# A nanobody against a PadR-domain protein

The target is a transcription regulator PadR N-terminal domain-containing protein from unclassified Candidatus Bathyarchaeota.

Target sequence: MAEEQLLRSIKLGFSKPLILWLLRSKPRSGYELIKEVMRLTGVKLKPSFIYPFLHSLERGGYLAGRWAERGRRRIKYYHVTEKGERLLQRIREIFKSGFGEVLLSL

Starting nanobody, numbered sequentially like the target: QVQLVESGGGLVQAGGSLRLSCAASGRTSSLESMGWFRQAQGKEREFVATIFLKVGFLYYTNSVKGRFTISRDDATNTVYLQMNSLKPEDTAIYYCAASIDTGTRPYNSPGAYNYWGQGTQVTVSS

The two are predicted to dock like this:
């Protein structure tokens, strides 16, 4: 098992809160999220990973999606709802707690 | 760069309406969003509304939902804030703000905005 595979798995796990943070700044499409996560972390998210995650959060009311027309096609953009803002705040508290202190001591 | 000029402020009785305008000039083609913040005397500048220009998404702070409407005239690079059912609590200096940055700052934070107008006073009397 290569070290690179383990590190990619960790980065992939942290991409979920990162996606929520990115959606708090402005509405973004799944394609734009793949690009931004790649830019910030070096991990290229697969559609099979990101879209089920986005759809699950939308069903749960944490995200809202809206279609916008771009030329001859429609692109779905997501943004964080008030419920999603509260989830993000709870996630922030996890990282500020002892969990975060242990991780940063490594 | 980008210059923003607000207009349309004034004195109005509670229950009345005002329409604010923000005209953008300069390198406006790179703008992603334009919006409004307000600052009452002795308070922090607070988010009111913003529009993301390319996708047309609109955001409002809770206290103005249903009363204020942000809109855009693409032909003139002007953004409007229609303020209806005004309350004394809406009294403030209203600032137009614009952003070119895709940044990671929240859209309702002043730090997400690169350009600011000089402000226009709105006073709502009882």
């Amino acid at each position: 098992m290569a070290e690179e595979q383990l590190l990619r798995s960790i980065k992939l796990g942290f991409s979920k809160p990162l996606i929520l943070w990115l959606l708090r700044s402005k509405p973004r499409s799944g394609y734009e999220l793949i690009k931004e996560v790649m830019r910030l972390t070096g991990v290229k998210l697969k559609p099979s990973f990101i879209y089920p995650f986005l759809h699950s959060l939308e069903r749960g009311g944490y995200l809202a999606g809206r279609w916008a027309e771009r030329g001859r096609r429609r692109i779905k953009y997501y943004h964080v709802t008030e419920k999603g803002e509260r989830l993000l705040q709870r996630i922030r508290e996890i990282f500020k707690s002892g969990f975060g202190e242990v991780l940063l001591s490594l | 760069q980008v210059q923003l000029v607000e207009s349309g402020g004034g004195l109005v009785q509670a229950g009345g309406s005002l329409r604010l305008s923000c005209a953008a000039s300069g390198r406006t083609s790179s703008l992603e969003s334009m919006g409004w913040f307000r600052q009452a005397q002795g308070k922090e500048r607070e988010f009111v509304a913003t529009i993301f220009l390319k996708v047309g998404f609109l955001y409002y702070t809770n206290s103005v939902k249903g009363r204020f409407t942000i809109s855009r005239d693409d032909a003139t690079n002007t953004v409007y804030l229609q303020m209806n059912s005004l309350k004394p609590e809406d009294t403030a200096i209203y600032y137009c703000a614009a952003s070119i940055d895709t940044g990671t700052r929240p859209y309702n934070s002043p730090g997400a905005y690169n350009y600011w107008g000089q402000g226009t006073q709105v006073t709502v009397s009882s």

Every structure and binding outcome here is computed, and none is measured.

## The CDR1 and CDR3 loops

Q: How does the nanobody fare with E32R+T102V, in CDR1 and CDR3?

A: This candidate is predicted to bind worse than the baseline, the best design so far. E32 forms a salt bridge with target K26, while T102 only grazes target S25 and K26. Arginine facing lysine could repel, but the new pose is too uncertain to tell.

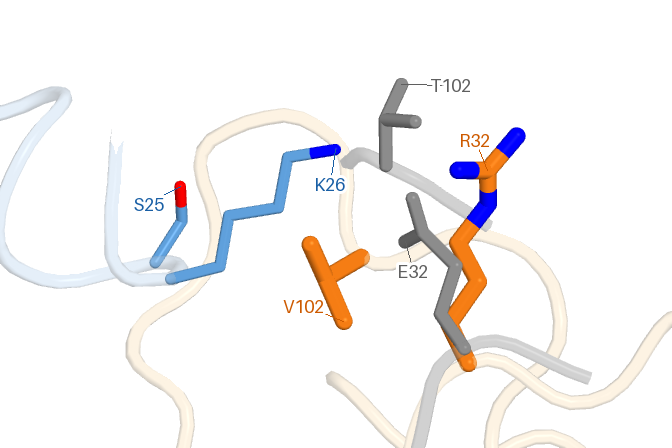
E32R+T102V beside target S25 and K26, with old side chains gray, new ones orange and target residues blue. Dashes in these pictures mark polar contacts in a single prediction; the discussion ignores those that don't recur across predictions.

Q: What does T102Q do?

A: It is predicted to be tolerated, without displacing the baseline. Glutamine merely brushes target S25, suggesting that the longer polar side chain finds little to hold.

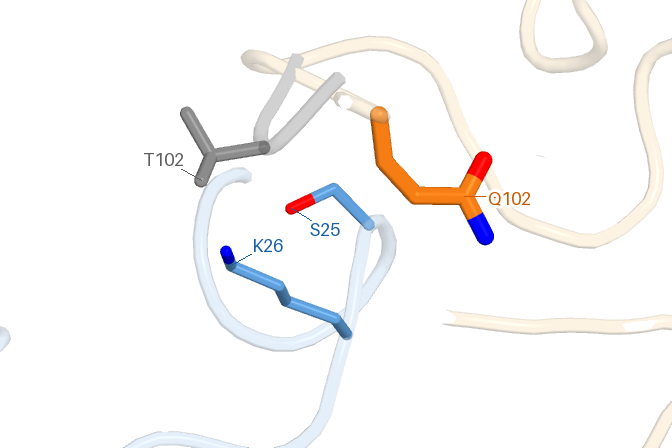
T102Q with target S25 and K26.

Q: And R105T, further along CDR3?

A: The prediction is about level, so the baseline stays. Both side chains hardly reach target S25, and the positive charge seems dispensable.

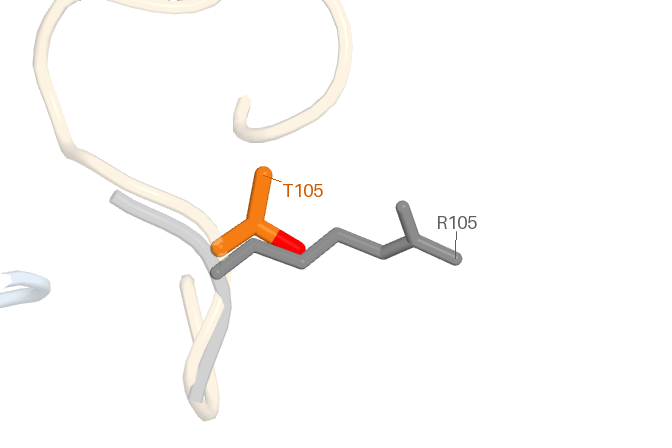
R105T, with no target residue close enough to draw.

Q: What comes of E32D+Y107F?

A: The pair comes out ahead in the prediction and becomes the baseline. Aspartate keeps the salt bridge to target K26. Y107 only skims target R24 and S25, whereas F107 rests against S25 and H79 and forms a backbone-to-backbone hydrogen bond with R24. Shedding the hydroxyl may let CDR3 sit closer, though neither replacement is tested alone.

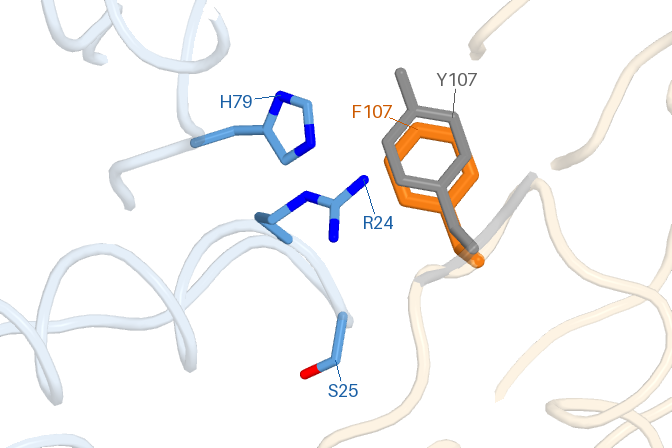
Y107F with target R24, S25 and H79.

Q: How about T102S+G103Y?

A: This candidate is less likely to bind, by the model. Serine retains a hydrogen bond to target S25 but loses threonine's packing there. Y103 reaches target W21 and L22, giving up glycine's backbone hydrogen bonds to target S25 and R28, and binder T104 loses its bond to W21. The new contacts apparently do not repay the loop's rearrangement.

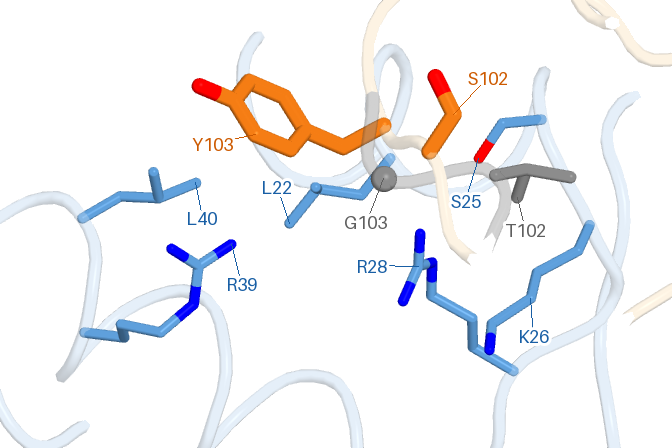
T102S+G103Y near target L22, S25 and R28.

## CDR2 and the loops beside it

Q: What happens with F57L+L58Q+Y59H, all in CDR2?

A: The candidate falls behind in the prediction. F57 spreads across target P27, R66, W67, A68 and Y77; leucine loses the last three and picks up H79. Q58 drops a faint contact with target R66, and H59 just grazes target H79, where tyrosine covers P27, R66 and H79. Smaller side chains probably leave this surface underfilled.

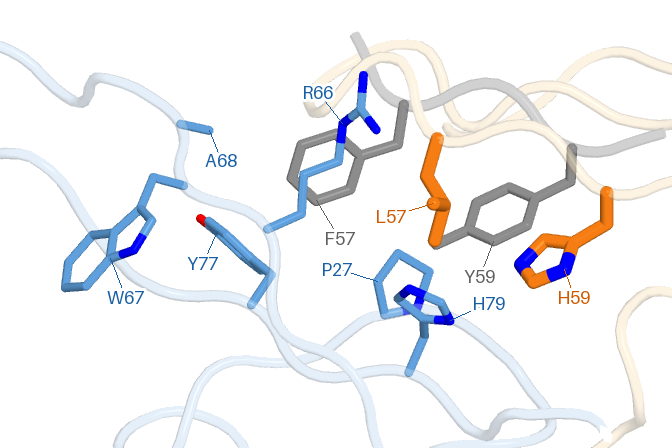
F57L and Y59H with target P27, R66, Y77 and H79.

Q: What does P106K do in CDR3?

A: It is predicted to be damaging. Proline lies against target R24. Lysine does too, also touching target E85, but brings a like charge near the arginine, and binder F107 loses its backbone bond to R24. Repulsion and the loss of proline's rigidity may both contribute.

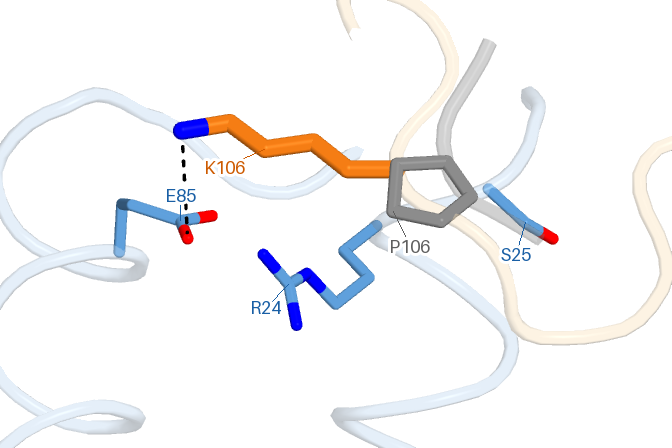
P106K with target R24, S25 and E85.

Q: Where does D32E+V55Q+Y59F land?

A: It is predicted to bind better and is carried forward as the baseline. The restored E32 adds packing against target K26 to its salt bridge, perhaps through its greater reach. Q55 meets target A68 and Y77 as valine does, and F59 keeps tyrosine's partners, target P27, R66 and H79. So similar a set of contacts cannot assign the credit.

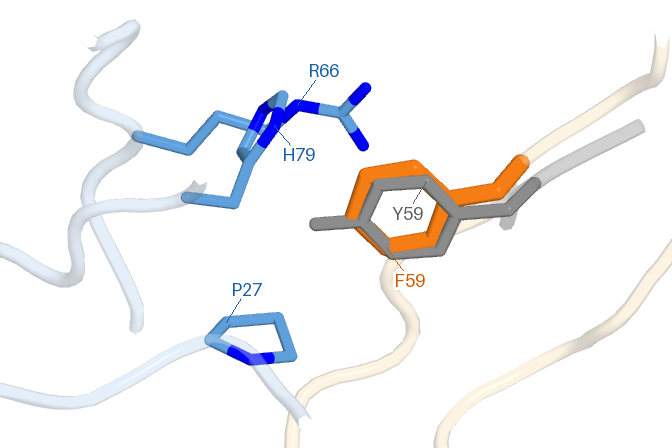
Y59F with target P27, R66 and H79.

Q: What follows from E32R+R105L?

A: The model finds binding less likely. R32 still leans on target K26 but cannot form the salt bridge, and binder G103 loses its backbone bond to target R28. Position 105 stays peripheral, making the charge reversal the likelier cause.

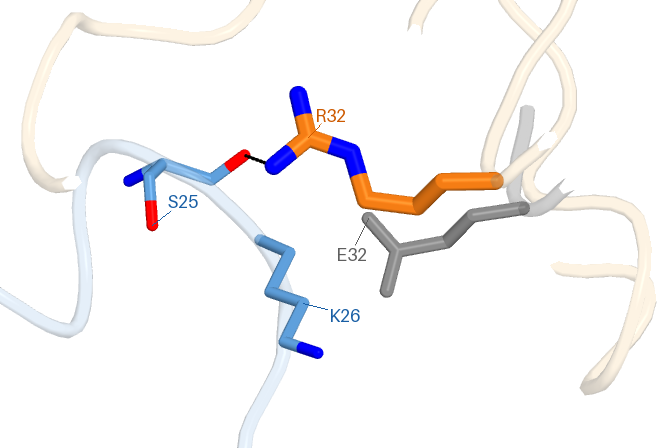
E32R with target S25 and K26.

## The CDR2 face

Q: How does F52Y+F59Y compare?

A: It comes out far behind in the prediction. Y52 keeps phenylalanine's contacts with target K26 and P27, but Y59 loses target R66, and binder F107 slips off target S25. Hydroxyls can be costly to bury without partners, though the contacts hardly explain so large a drop.

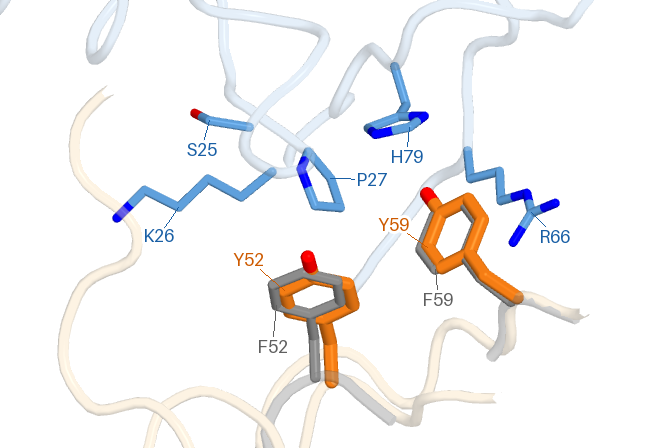
F52Y+F59Y with target K26, P27, R66 and H79.

Q: What about F57Q alone?

A: It is predicted to be severely damaging. Glutamine holds target P27 and R66 but leaves W67, A68 and Y77. Its neighbors also let go: binder Q55 of target A68, and binder L58 and F59 of target R66. The flat, nonpolar ring appears to seat this whole stretch of CDR2.

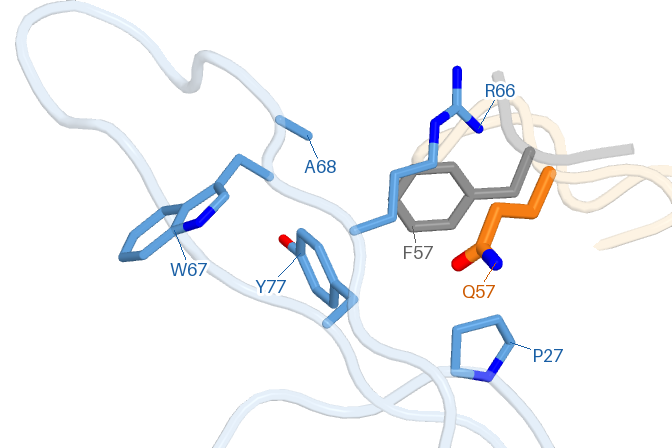
F57Q with target P27, R66, W67, A68 and Y77.

Q: What is the effect of E32Y+F59Q+P106R?

A: This candidate is predicted to bind far worse. It removes the acid facing target K26 and the ring over target P27, R66 and H79, and puts a positive charge where proline meets target R24. Any of these could hurt, but no reliable pose emerges to show how.

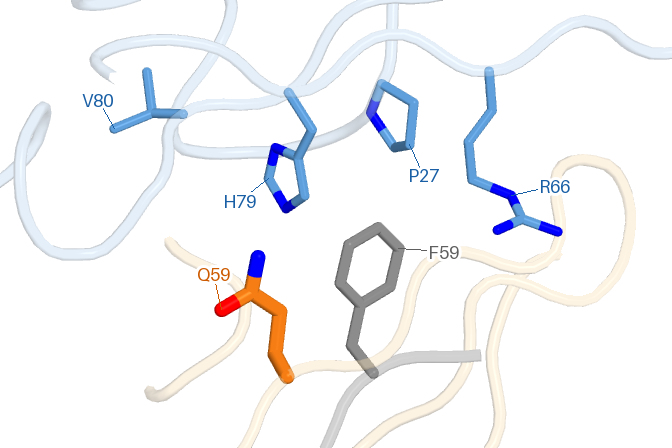
F59Q with target P27, R66 and H79.

Q: And F59Y+S99A, spanning CDR2 and CDR3?

A: The pair trails the baseline in the prediction. Y59 keeps target P27 and H79 but again loses R66. Neither serine nor alanine at 99 makes lasting contact, which points toward the tyrosine, although S99A could alter the loop from within.

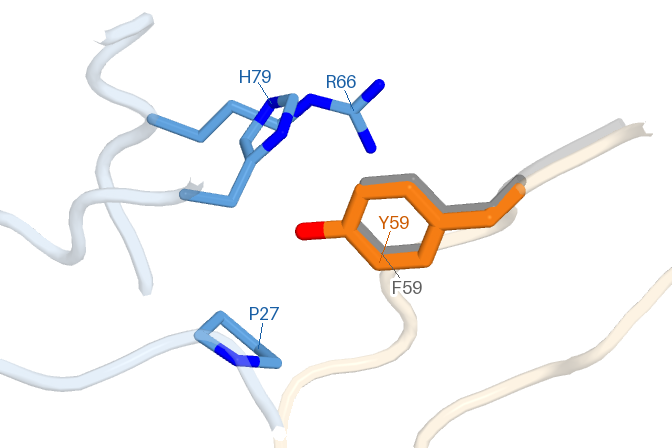
F59Y with target P27, R66 and H79.

Q: How does F57W+L58T+F59Y do?

A: It is much less likely to bind, by the model. Tryptophan keeps most of phenylalanine's partners but misses target W67, and T58 lacks leucine's backbone hydrogen bond to target R66. Y59 retains R66 this time, while binder Q55 leaves target A68 and Y77. The larger ring may shift the loop, though three replacements blur the cause.

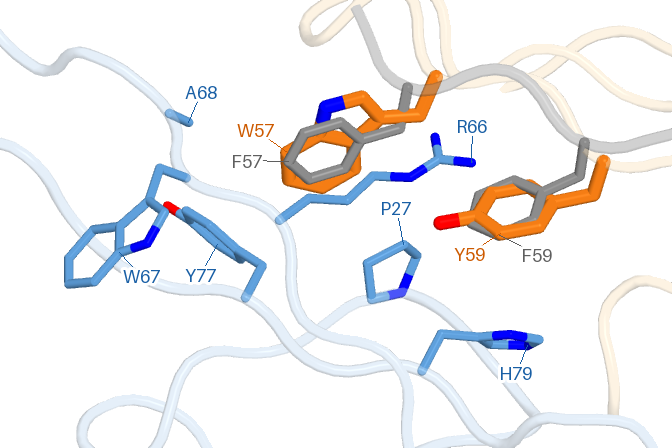
F57W and F59Y with target P27, R66, W67, Y77 and H79.

## Across CDR2 and CDR3

Q: What results from F52G+T104R?

A: The pair is predicted to bind worse, and in a different pose. Glycine forfeits the ring's contact with target K26 and P27. T104 lightly touches target W21, L22, S25 and L40, whereas R104 ends up skimming target W67 and R74. Losing the ring may be what frees the nanobody to move.

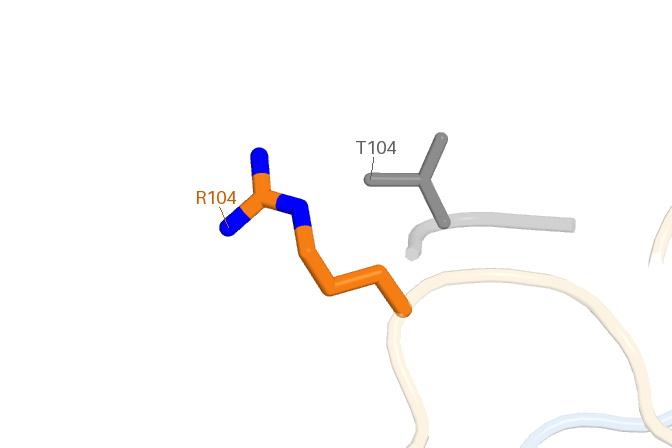
T104R, with the old binder laid onto the new pose and no target residue close enough to draw.

Q: What does T104Y do?

A: It is predicted to be advantageous and joins the baseline. Where threonine scarcely reaches, tyrosine nestles against target W21, L22 and L40 and hydrogen bonds to target E36 and R39. A ring with a polar tip seems to suit this mixed helical surface. That apparently outweighs losing binder D101's salt bridge to target K26 and the hydrogen bonds from binder T102 and G103 to target S25.

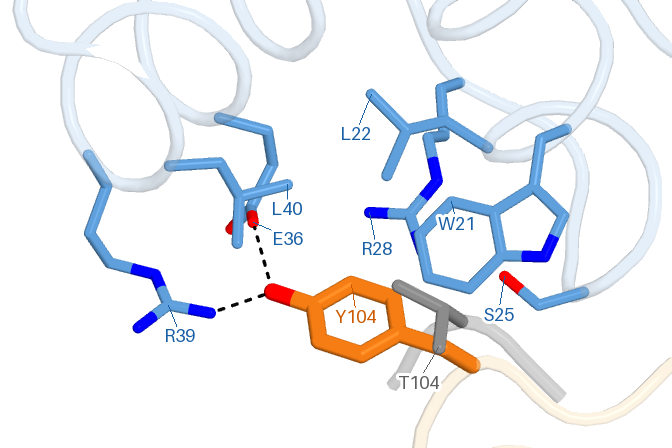
T104Y with target W21, L22, E36, R39 and L40.

Q: How does F57Q+P106K fare?

A: It comes out behind in the prediction. K106 stays against target R24 and gains a salt bridge to target E85, but Q57 again abandons target W67, A68 and Y77, and binder L58 and F59 lose target R66. The added charge pair does not seem to make up for the missing ring.

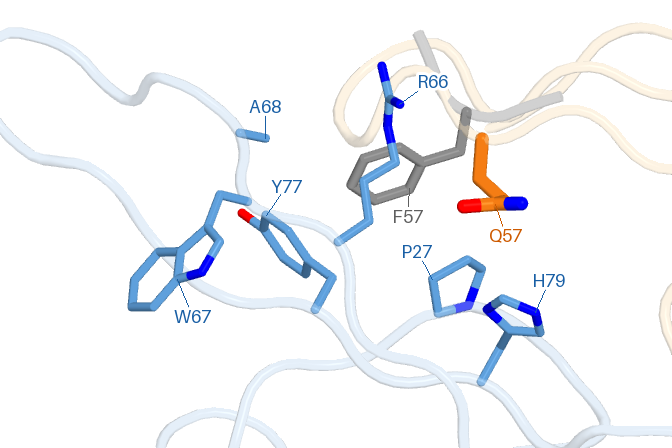
F57Q with target P27, R66, W67, A68 and Y77.

## The whole interface

The best design carries V55Q+Y59F+T104Y+Y107F and is predicted to bind far better than the starting nanobody, with a confidently modelled interface.

Final sequence: QVQLVESGGGLVQAGGSLRLSCAASGRTSSLESMGWFRQAQGKEREFVATIFLKQGFLFYTNSVKGRFTISRDDATNTVYLQMNSLKPEDTAIYYCAASIDTGYRPFNSPGAYNYWGQGTQVTVSS

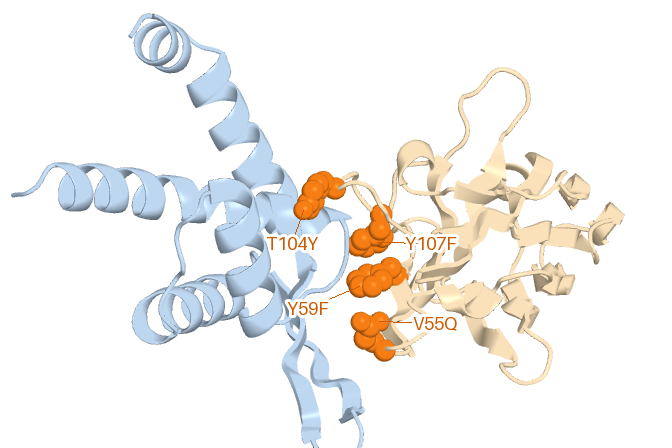
The final complex, with the target pale blue, the binder pale orange and side chains that differ from the start as orange spheres.

The predictions favor an aromatic CDR2 face over the target's P27 loop and neighboring strands. Binder F57 has the clearest support, flanked by F52 and F59, with Q55 against target A68 and Y77 and the backbone of binder L58 bonded to target R66. They also favor an acid at binder position 32, opposite target K26.

In CDR3, the model prefers Y104, whose ring and hydroxyl both find partners on the target's helices, and P106 and F107 beside target R24 and S25. Binder position 105 appears permissive.

The predictions argue against glutamine at binder position 57, lysine at 106 and, less directly, arginine at 32. Tyrosine at 52, 59 or 103 and tryptophan at 57 also warrant caution, although each is tried only alongside other replacements.